# A minibinder against ClpS

A helical methionine, touched by both a leucine and a tyrosine of the starting binder, marks this site on the bacterial Clp protease adapter ClpS. All structures and binding effects here are computed predictions, not experimental findings.

Target sequence: MGGMHTEFEESLEELLGEEHEKDHPPLYKVLLHNDDYTTMDFVVEVLVAIFHKTLEEATDIMLSVHRKGVGLCGVYPHEIAESKVEAVTLHARAHGFPLRTTMEKES

Starting minibinder, 81 residues: SSPEEDLRRLERILEAAGALTPEIREMIDRIMEALRNREKLPTKYLLDILYIVDQAGYPGIDIEEVKRIVIEIIRKERAAQ

Predicted structure:
């Protein structure tokens, strides 16, 4: 009873663990990059509208972009990160801004 | 406090630290005009002031306080809209 139960539980955990690992794809950082043309209020509005940041969070990220050249918008599964990068790019170009958005794998 | 009172507090902080340049004073004047006339808040000027002060690095300024005041003004105006 105990020995067979323990072996079954170990086998089940291995199966679930393997499926769990396969069901947790890597996450990606979405980053905004500094440029001399995109206005600060546009950056804040993008962070609020697309990344759902509070005004305070968006302002802090905006300052980080200017201080460090880059700001972290969020961390998402690959497809969502791609959608966020595309949404920012389309929105920025529609307003005449060259705002650059990238994604990179979270280590 | 009202957004106008918050803006005057910001002005006093900047003046005391020697950060109230003609450029920043003009931005403050434009913001005050918008507040008094109940016009759309020029959020760009508020964020520009925050950035300019942060970049210059005035020793007498607590940048977190300036940020909180700027955000408070924006928040209050959006809530009134």
């Amino acid at each position: 009873m105990g020995g067979m139960h323990t072996e079954f539980e170990e086998s089940l955990e291995e199966l679930l663990g393997e499926e769990h690992e396969k069901d947790h794809p890597p996450l990606y950082k979405v980053l905004l990059h500094n440029d001399d043309y995109t206005t600060m209020d546009f950056v804040v509005e993008v962070l609020v509208a697309i990344f759902h940041k509070t005004l305070e969070e968006a302002t802090d990220i905006m300052l980080s972009v200017h201080r460090k050249g880059v700001g972290l918008c969020g961390v998402y599964p690959h497809e969502i990160a791609e959608s966020k990068v595309e949404a920012v790019t389309l929105h920025a170009r529609a307003h005449g801004f060259p705002l650059r958005t990238t994604m990179e794998k979270e280590s | 406090s009202s957004p106008e009172e918050d803006l005057r507090r910001l002005e006093r902080i900047l003046e005391a630290a020697g950060a109230l340049t003609p450029e920043i004073r003009e931005m403050i004047d434009r913001i005050m005009e918008a507040l008094r006339n109940r016009e759309k808040l020029p959020t760009k000027y508020l964020l520009d002031i925050l950035y300019i002060v942060d970049q210059a690095g005035y020793p007498g300024i607590d940048i977190e306080e300036v940020k909180r005041i700027v955000i408070e003004i924006i928040r209050k105006e959006r809530a009134a809209q």

The binder docks through helices 3 and 4. Each mutant is made from, and compared with, the current lead.

## Lys44Gln and Leu47Phe

On binder helix 3, Lys44 touches target Asp41, and Leu47 touches target Met40, Asp41 and Val44. Predicted affinity increases greatly after these changes, and the mutant becomes the current lead.

Phe47 also reaches target Thr59 and Met62, Gln44 hydrogen-bonds to the target backbone at Met40 and Asp41, and binder Thr43 gains a hydrogen bond to Asp41. Fuller packing and new polar bonds may both contribute.

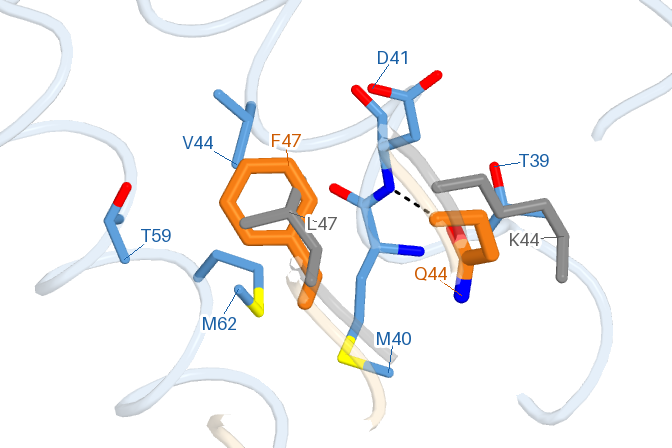
Lys44Gln and Leu47Phe, with old side chains gray, new ones orange, and target residues including Met40, Asp41 and Met62 blue. In every panel, a dashed line is a polar contact in that particular model; the text counts only contacts that most of the models share.

## Ile28Val

Binder Ile28, on helix 2, has no steady contact with the target. Introducing Ile28Val leaves predicted affinity about unchanged, and the change is not kept. Valine makes no contact either, which probably explains the indifference.

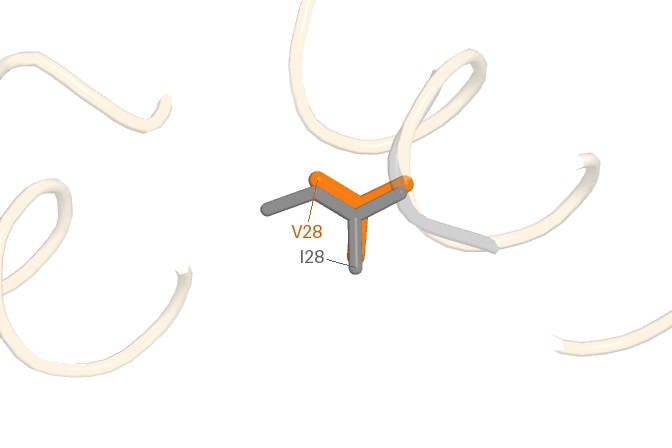
Ile28Val, with no target residue near enough to show.

## Phe47Trp and Ile71Leu

Binder Phe47 lies among target Met40, Asp41, Val44, Thr59 and Met62, while Ile71, on helix 4, meets target Leu55 and Glu56. Once both changes are introduced, modelled binding becomes weaker, so neither is kept.

Trp47 adds target Leu55 and a hydrogen bond to Asp41, and Leu71 adds target Thr59. These gains do not explain the loss, though tryptophan may be too bulky.

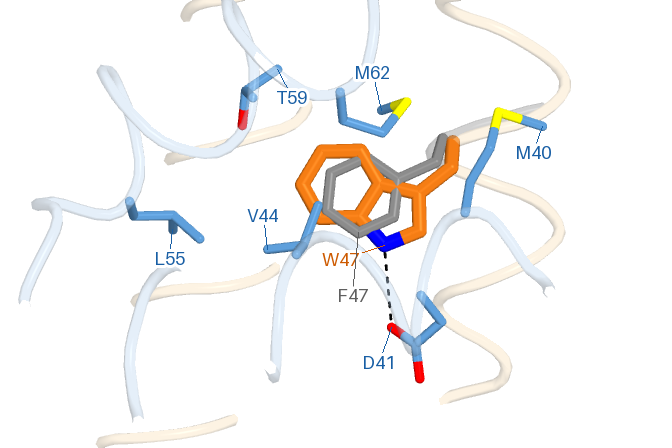
Phe47Trp among target Met40, Asp41, Leu55 and Met62.

## Arg9Lys and Phe47Leu

Binder Arg9 is off the interface on helix 1, whereas Phe47 spans the patch between target Met40 and Thr59. Versus the current lead, this mutant is predicted to be the weaker binder and is dropped.

Lys9 makes no contact, Leu47 misses target Val44 and Thr59, and binder Thr43 loses its hydrogen bond. Removing the ring is the likelier cause.

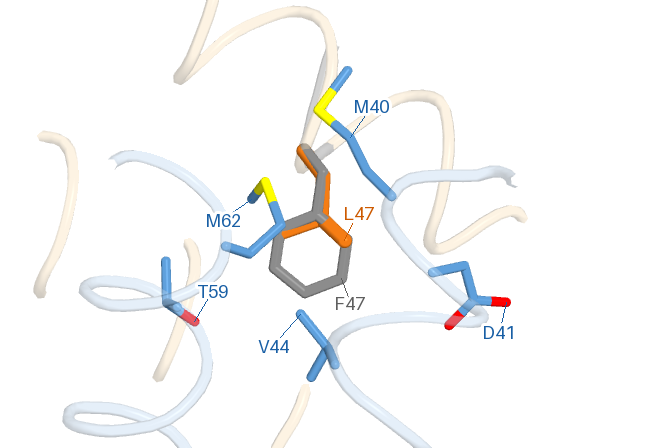
Phe47Leu beside target Met40, Val44 and Thr59.

## Gln44Arg and Ile71Ala

Binder Gln44 bonds to the target backbone at Met40 and Asp41, and Ile71 rests on target Leu55 and Glu56. This mutant's computed binding is far weaker than that of the current lead, which stays.

Arg44 touches only target Thr39, and Ala71 only target Glu56. Lost backbone bonds and lost hydrophobic packing could each be responsible.

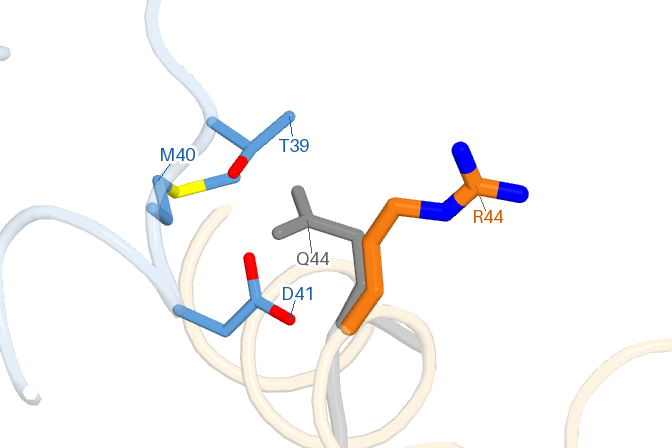
Gln44Arg near target Thr39, Met40 and Asp41.

## Arg75Glu and Glu77His

On binder helix 4, Arg75 forms a salt bridge with target Glu56, while Glu77 has no steady partner. Carrying both changes, the binder is improved in predicted binding and becomes the current lead.

Glu75 only grazes target Leu55, and His77 makes no contact. With a salt bridge gone, the contacts do not account for the gain.

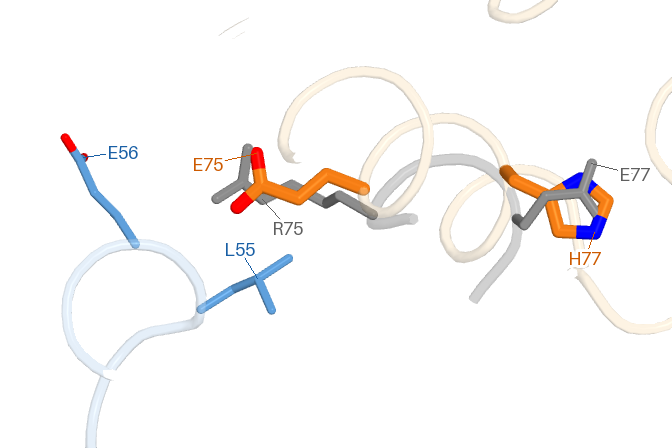
Arg75Glu and Glu77His with target Leu55 and Glu56.

## Asp48Asn and Glu75Asp

Binder Asp48, on helix 3, brushes target Met40, as binder Glu75 does target Leu55. Predicted affinity is roughly maintained after these changes, and neither is kept.

Both light contacts persist, and binder Gln44 picks up target Thr39. These conservative swaps at the rim apparently disturb little.

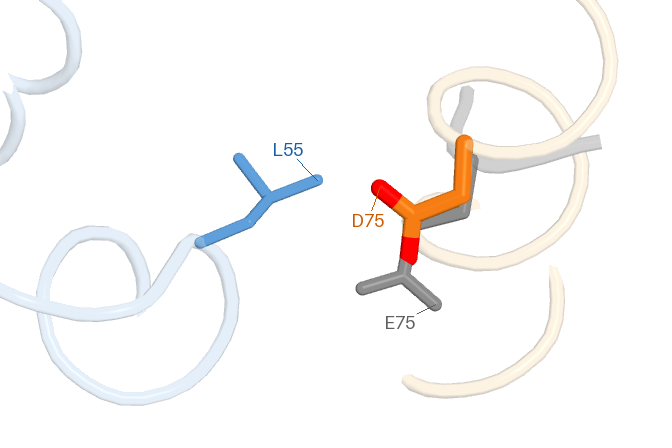
Glu75Asp beside target Leu55.

## Ile71Val

Binder Ile71 sits against target Leu55 and Glu56. Introducing Ile71Val leaves modelled affinity essentially unchanged, so isoleucine stays.

Valine holds both contacts, and binder Lys67 gains packing against target Glu56 and Asp60. The extra methyl group seems dispensable.

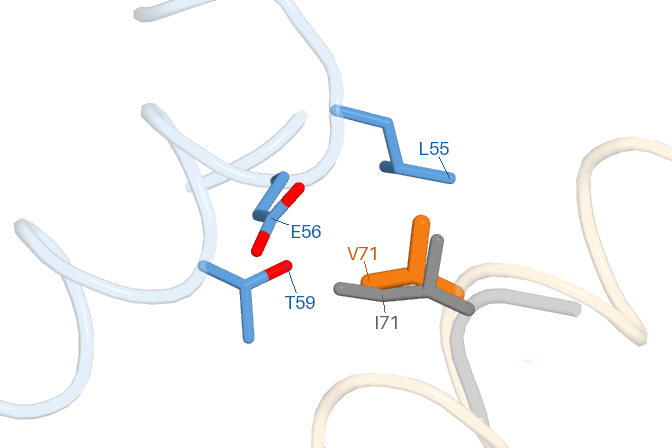
Ile71Val with target Leu55, Glu56 and Thr59.

## Ile63Met and Lys67Arg

On binder helix 4, Ile63 has no steady target contact, while Lys67 touches target Thr59 and pairs with Glu56 and Asp60. Once these changes are introduced, predicted binding becomes far weaker, and both are dropped.

The binder's new arginine keeps both salt bridges, and Met63 stays off the target. The contacts leave the loss unexplained, and either change could be responsible.

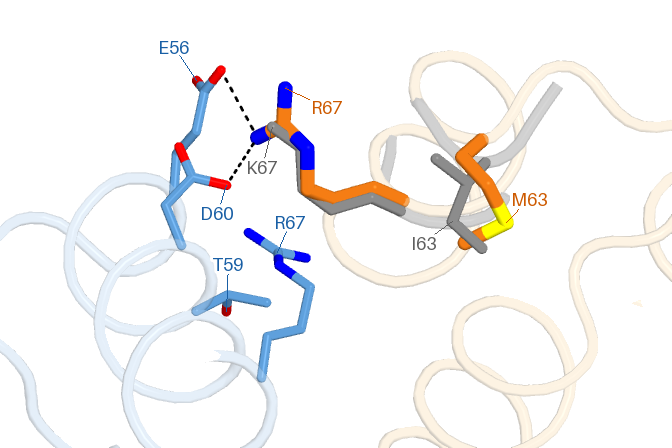
Lys67Arg and Ile63Met near target Glu56, Thr59 and Asp60.

## Phe47Tyr and Asp48Val

In the current lead, Phe47 contacts target Met40, Asp41, Val44 and Met62, and Asp48 skims target Met40. Versus that lead, the mutant is expected to be much the weaker binder and is discarded.

It docks differently, with Tyr47 on target Glu19 and Val48 on target Pro25 and Leu27. The original, largely nonpolar patch may reject a hydroxyl, although the valine's part is not isolated.

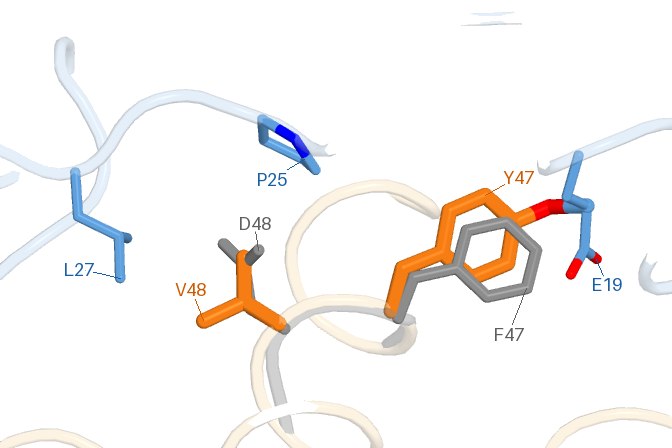
Phe47Tyr and Asp48Val near target Glu19, Pro25 and Leu27, with the old binder laid onto the new pose.

## Ile74Tyr

Binder Ile74, on helix 4, leans on target Leu55. The mutant's modelled binding is far weaker than that of the current lead, so isoleucine remains.

Tyr74 still touches that leucine, but binder Gln44 loses its packing and backbone bond at target Asp41. The larger ring may shift the binder enough to disturb helix 3.

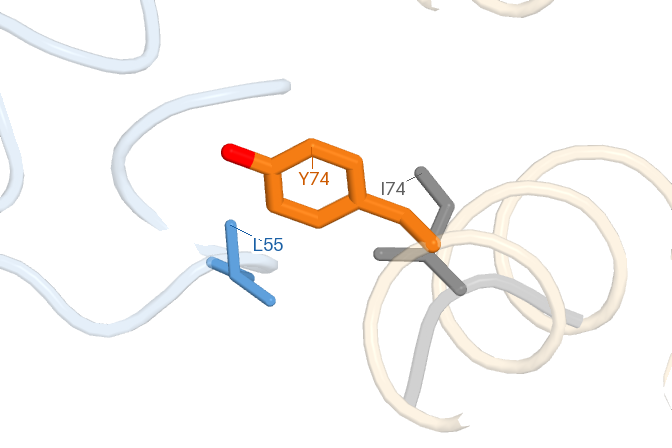
Ile74Tyr against target Leu55.

## Thr43Lys and Tyr51Gln

On binder helix 3, Thr43 hydrogen-bonds to target Asp41, and Tyr51 covers target Met40 and His66. Carrying these changes, the binder is severely impaired in predicted binding, and neither goes forward.

The mutant cannot be placed reliably, so its contacts are unknown. Giving up the threonine's bond, the aromatic surface or both is a plausible cause.

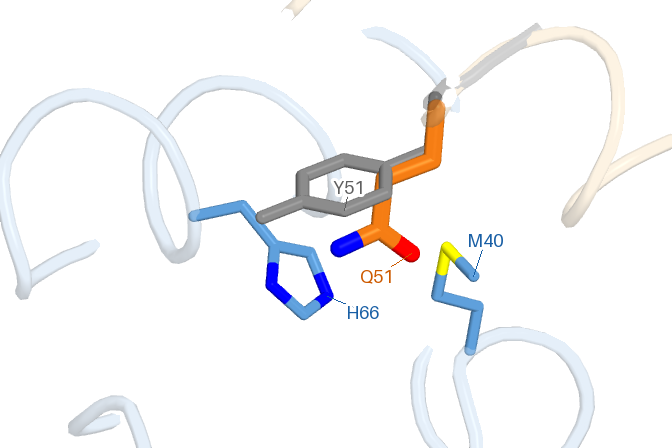
Tyr51Gln by target Met40 and His66, with the mutant laid onto the earlier design's pose.

## Asp48Glu

Binder Asp48 makes only glancing contact with target Met40. Predicted affinity increases following Asp48Glu, and this mutant becomes the current lead.

Glu48 still hardly reaches that methionine, but binder Gln44 now also lies against target Thr39 and Met40, and binder Phe47 regains target Thr59. The benefit may be indirect: glutamate favors helices more than aspartate does and could help seat its neighbors.

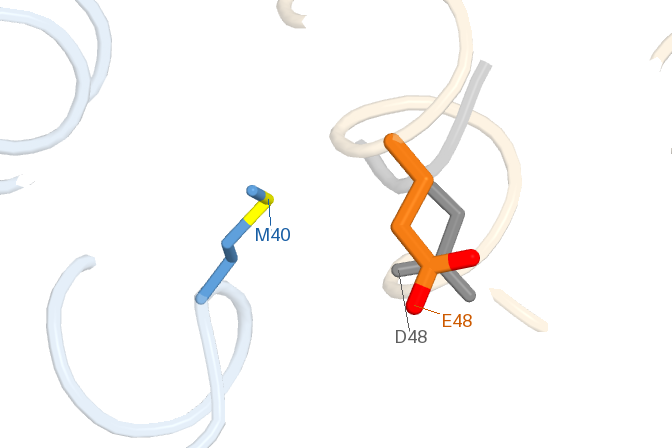
Asp48Glu beside target Met40.

## Glu26Arg and Lys67Leu

Binder Glu26 is off the interface on helix 2, while Lys67 forms salt bridges with target Glu56 and Asp60 and touches Thr59. Introducing both changes decreases computed affinity, so they are dropped.

Arg26 makes no contact, and Leu67 touches target Glu56 and Thr59 without pairing charges. Binder Glu64 now sits near the like-charged target Asp60, and binder Arg78 loses its bridge to target Glu45. Poorer charge matching is the likely cost.

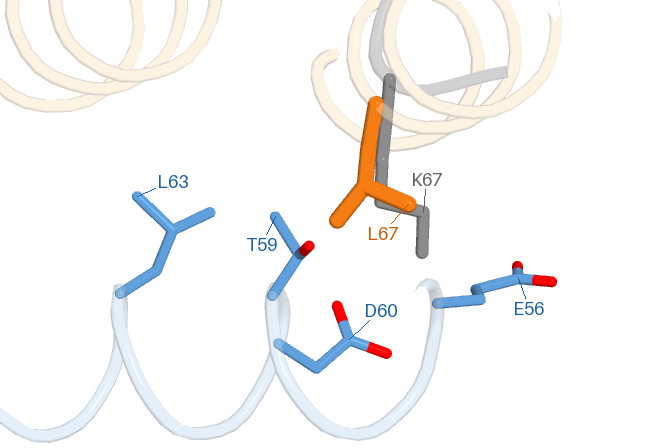
Lys67Leu near target Glu56, Thr59 and Asp60.

## Tyr51Glu and Ile71His

Binder Tyr51 contacts target Met40, Leu63 and His66, and Ile71 contacts target Leu55 and Glu56. Once both are changed, predicted binding is neither clearly tighter nor weaker, and the current lead stays.

Both new residues keep those partners, and His71 adds a hydrogen bond to target Thr59. However, binder Phe47 loses target Thr59 and binder Lys67 loses target Glu56, so gains and losses may cancel.

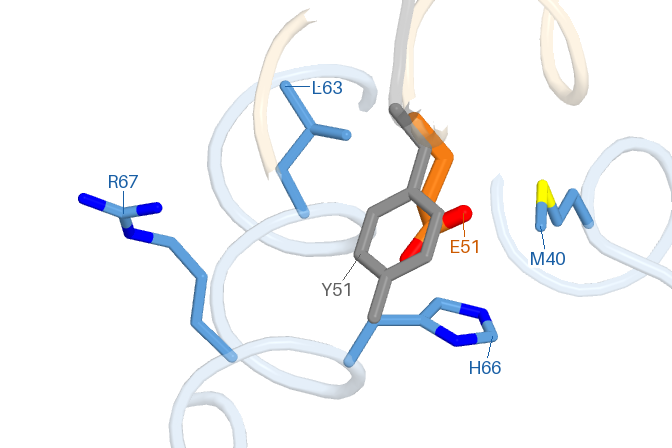
Tyr51Glu among target Met40, Leu63, His66 and Arg67.

## Gln44Arg and Phe47Leu

Binder Gln44 bonds to the target backbone at Met40 and Asp41, and Phe47 fills the adjacent patch. Versus the current lead, this mutant is predicted to be by far the weaker binder and is not kept.

Arg44 touches target Asp41 without the backbone bonds, Leu47 misses target Thr59, and binder Thr43 loses its hydrogen bond. Each change also appears in an earlier weakened mutant, suggesting that both matter.

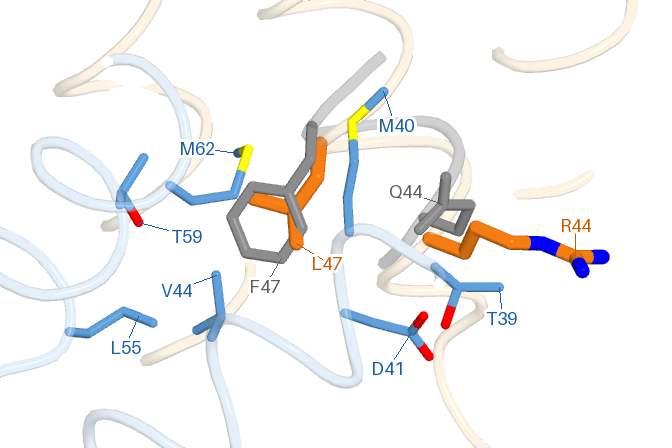
Gln44Arg and Phe47Leu with target Met40, Asp41, Thr59 and Met62.

## The resulting design and what ClpS favors

The best design carries Lys44Gln, Leu47Phe, Asp48Glu, Arg75Glu and Glu77His. Its interface is confidently modelled, and it is predicted to bind far better than the start.

Final sequence: SSPEEDLRRLERILEAAGALTPEIREMIDRIMEALRNREKLPTQYLFEILYIVDQAGYPGIDIEEVKRIVIEIIEKHRAAQ

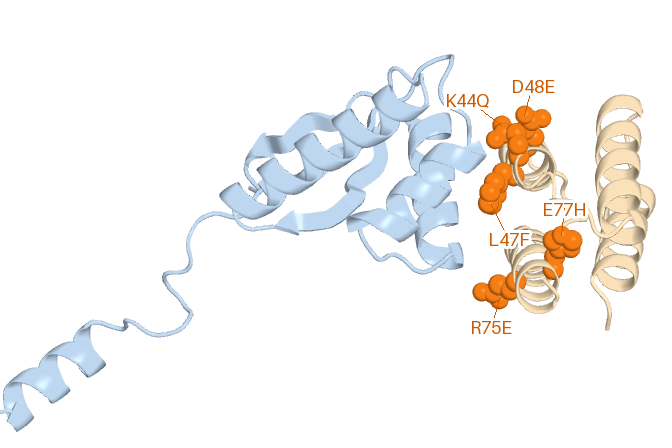
The final complex, with the target pale blue, the binder pale orange and side chains that differ from the start as orange spheres.

On binder helix 3, the predictions favor phenylalanine at 47, against target Met40, Val44, Thr59 and Met62, together with glutamine at 44 for backbone hydrogen bonds and threonine at 43 for target Asp41. Glutamate is preferred to aspartate at 48. Binder Leu50 and Tyr51 cover the area of target Leu63 and His66, although glutamate at 51 is tolerated alongside His71, and binder Asp54 pairs with target Arg67.

On helix 4, they favor lysine at 67 facing target Glu56 and Asp60, isoleucine or valine at 71, and isoleucine at 74 against target Leu55, while binder Arg78 pairs with target Glu45. Binder Glu75 and His77 are favored as a pair, for unclear reasons.

The predictions argue directly against tyrosine at binder position 74. They also caution against leucine, tryptophan or tyrosine at 47, arginine at 44, alanine at 71, leucine or arginine at 67, and Lys43 with Gln51, although each of these is seen only in double mutants.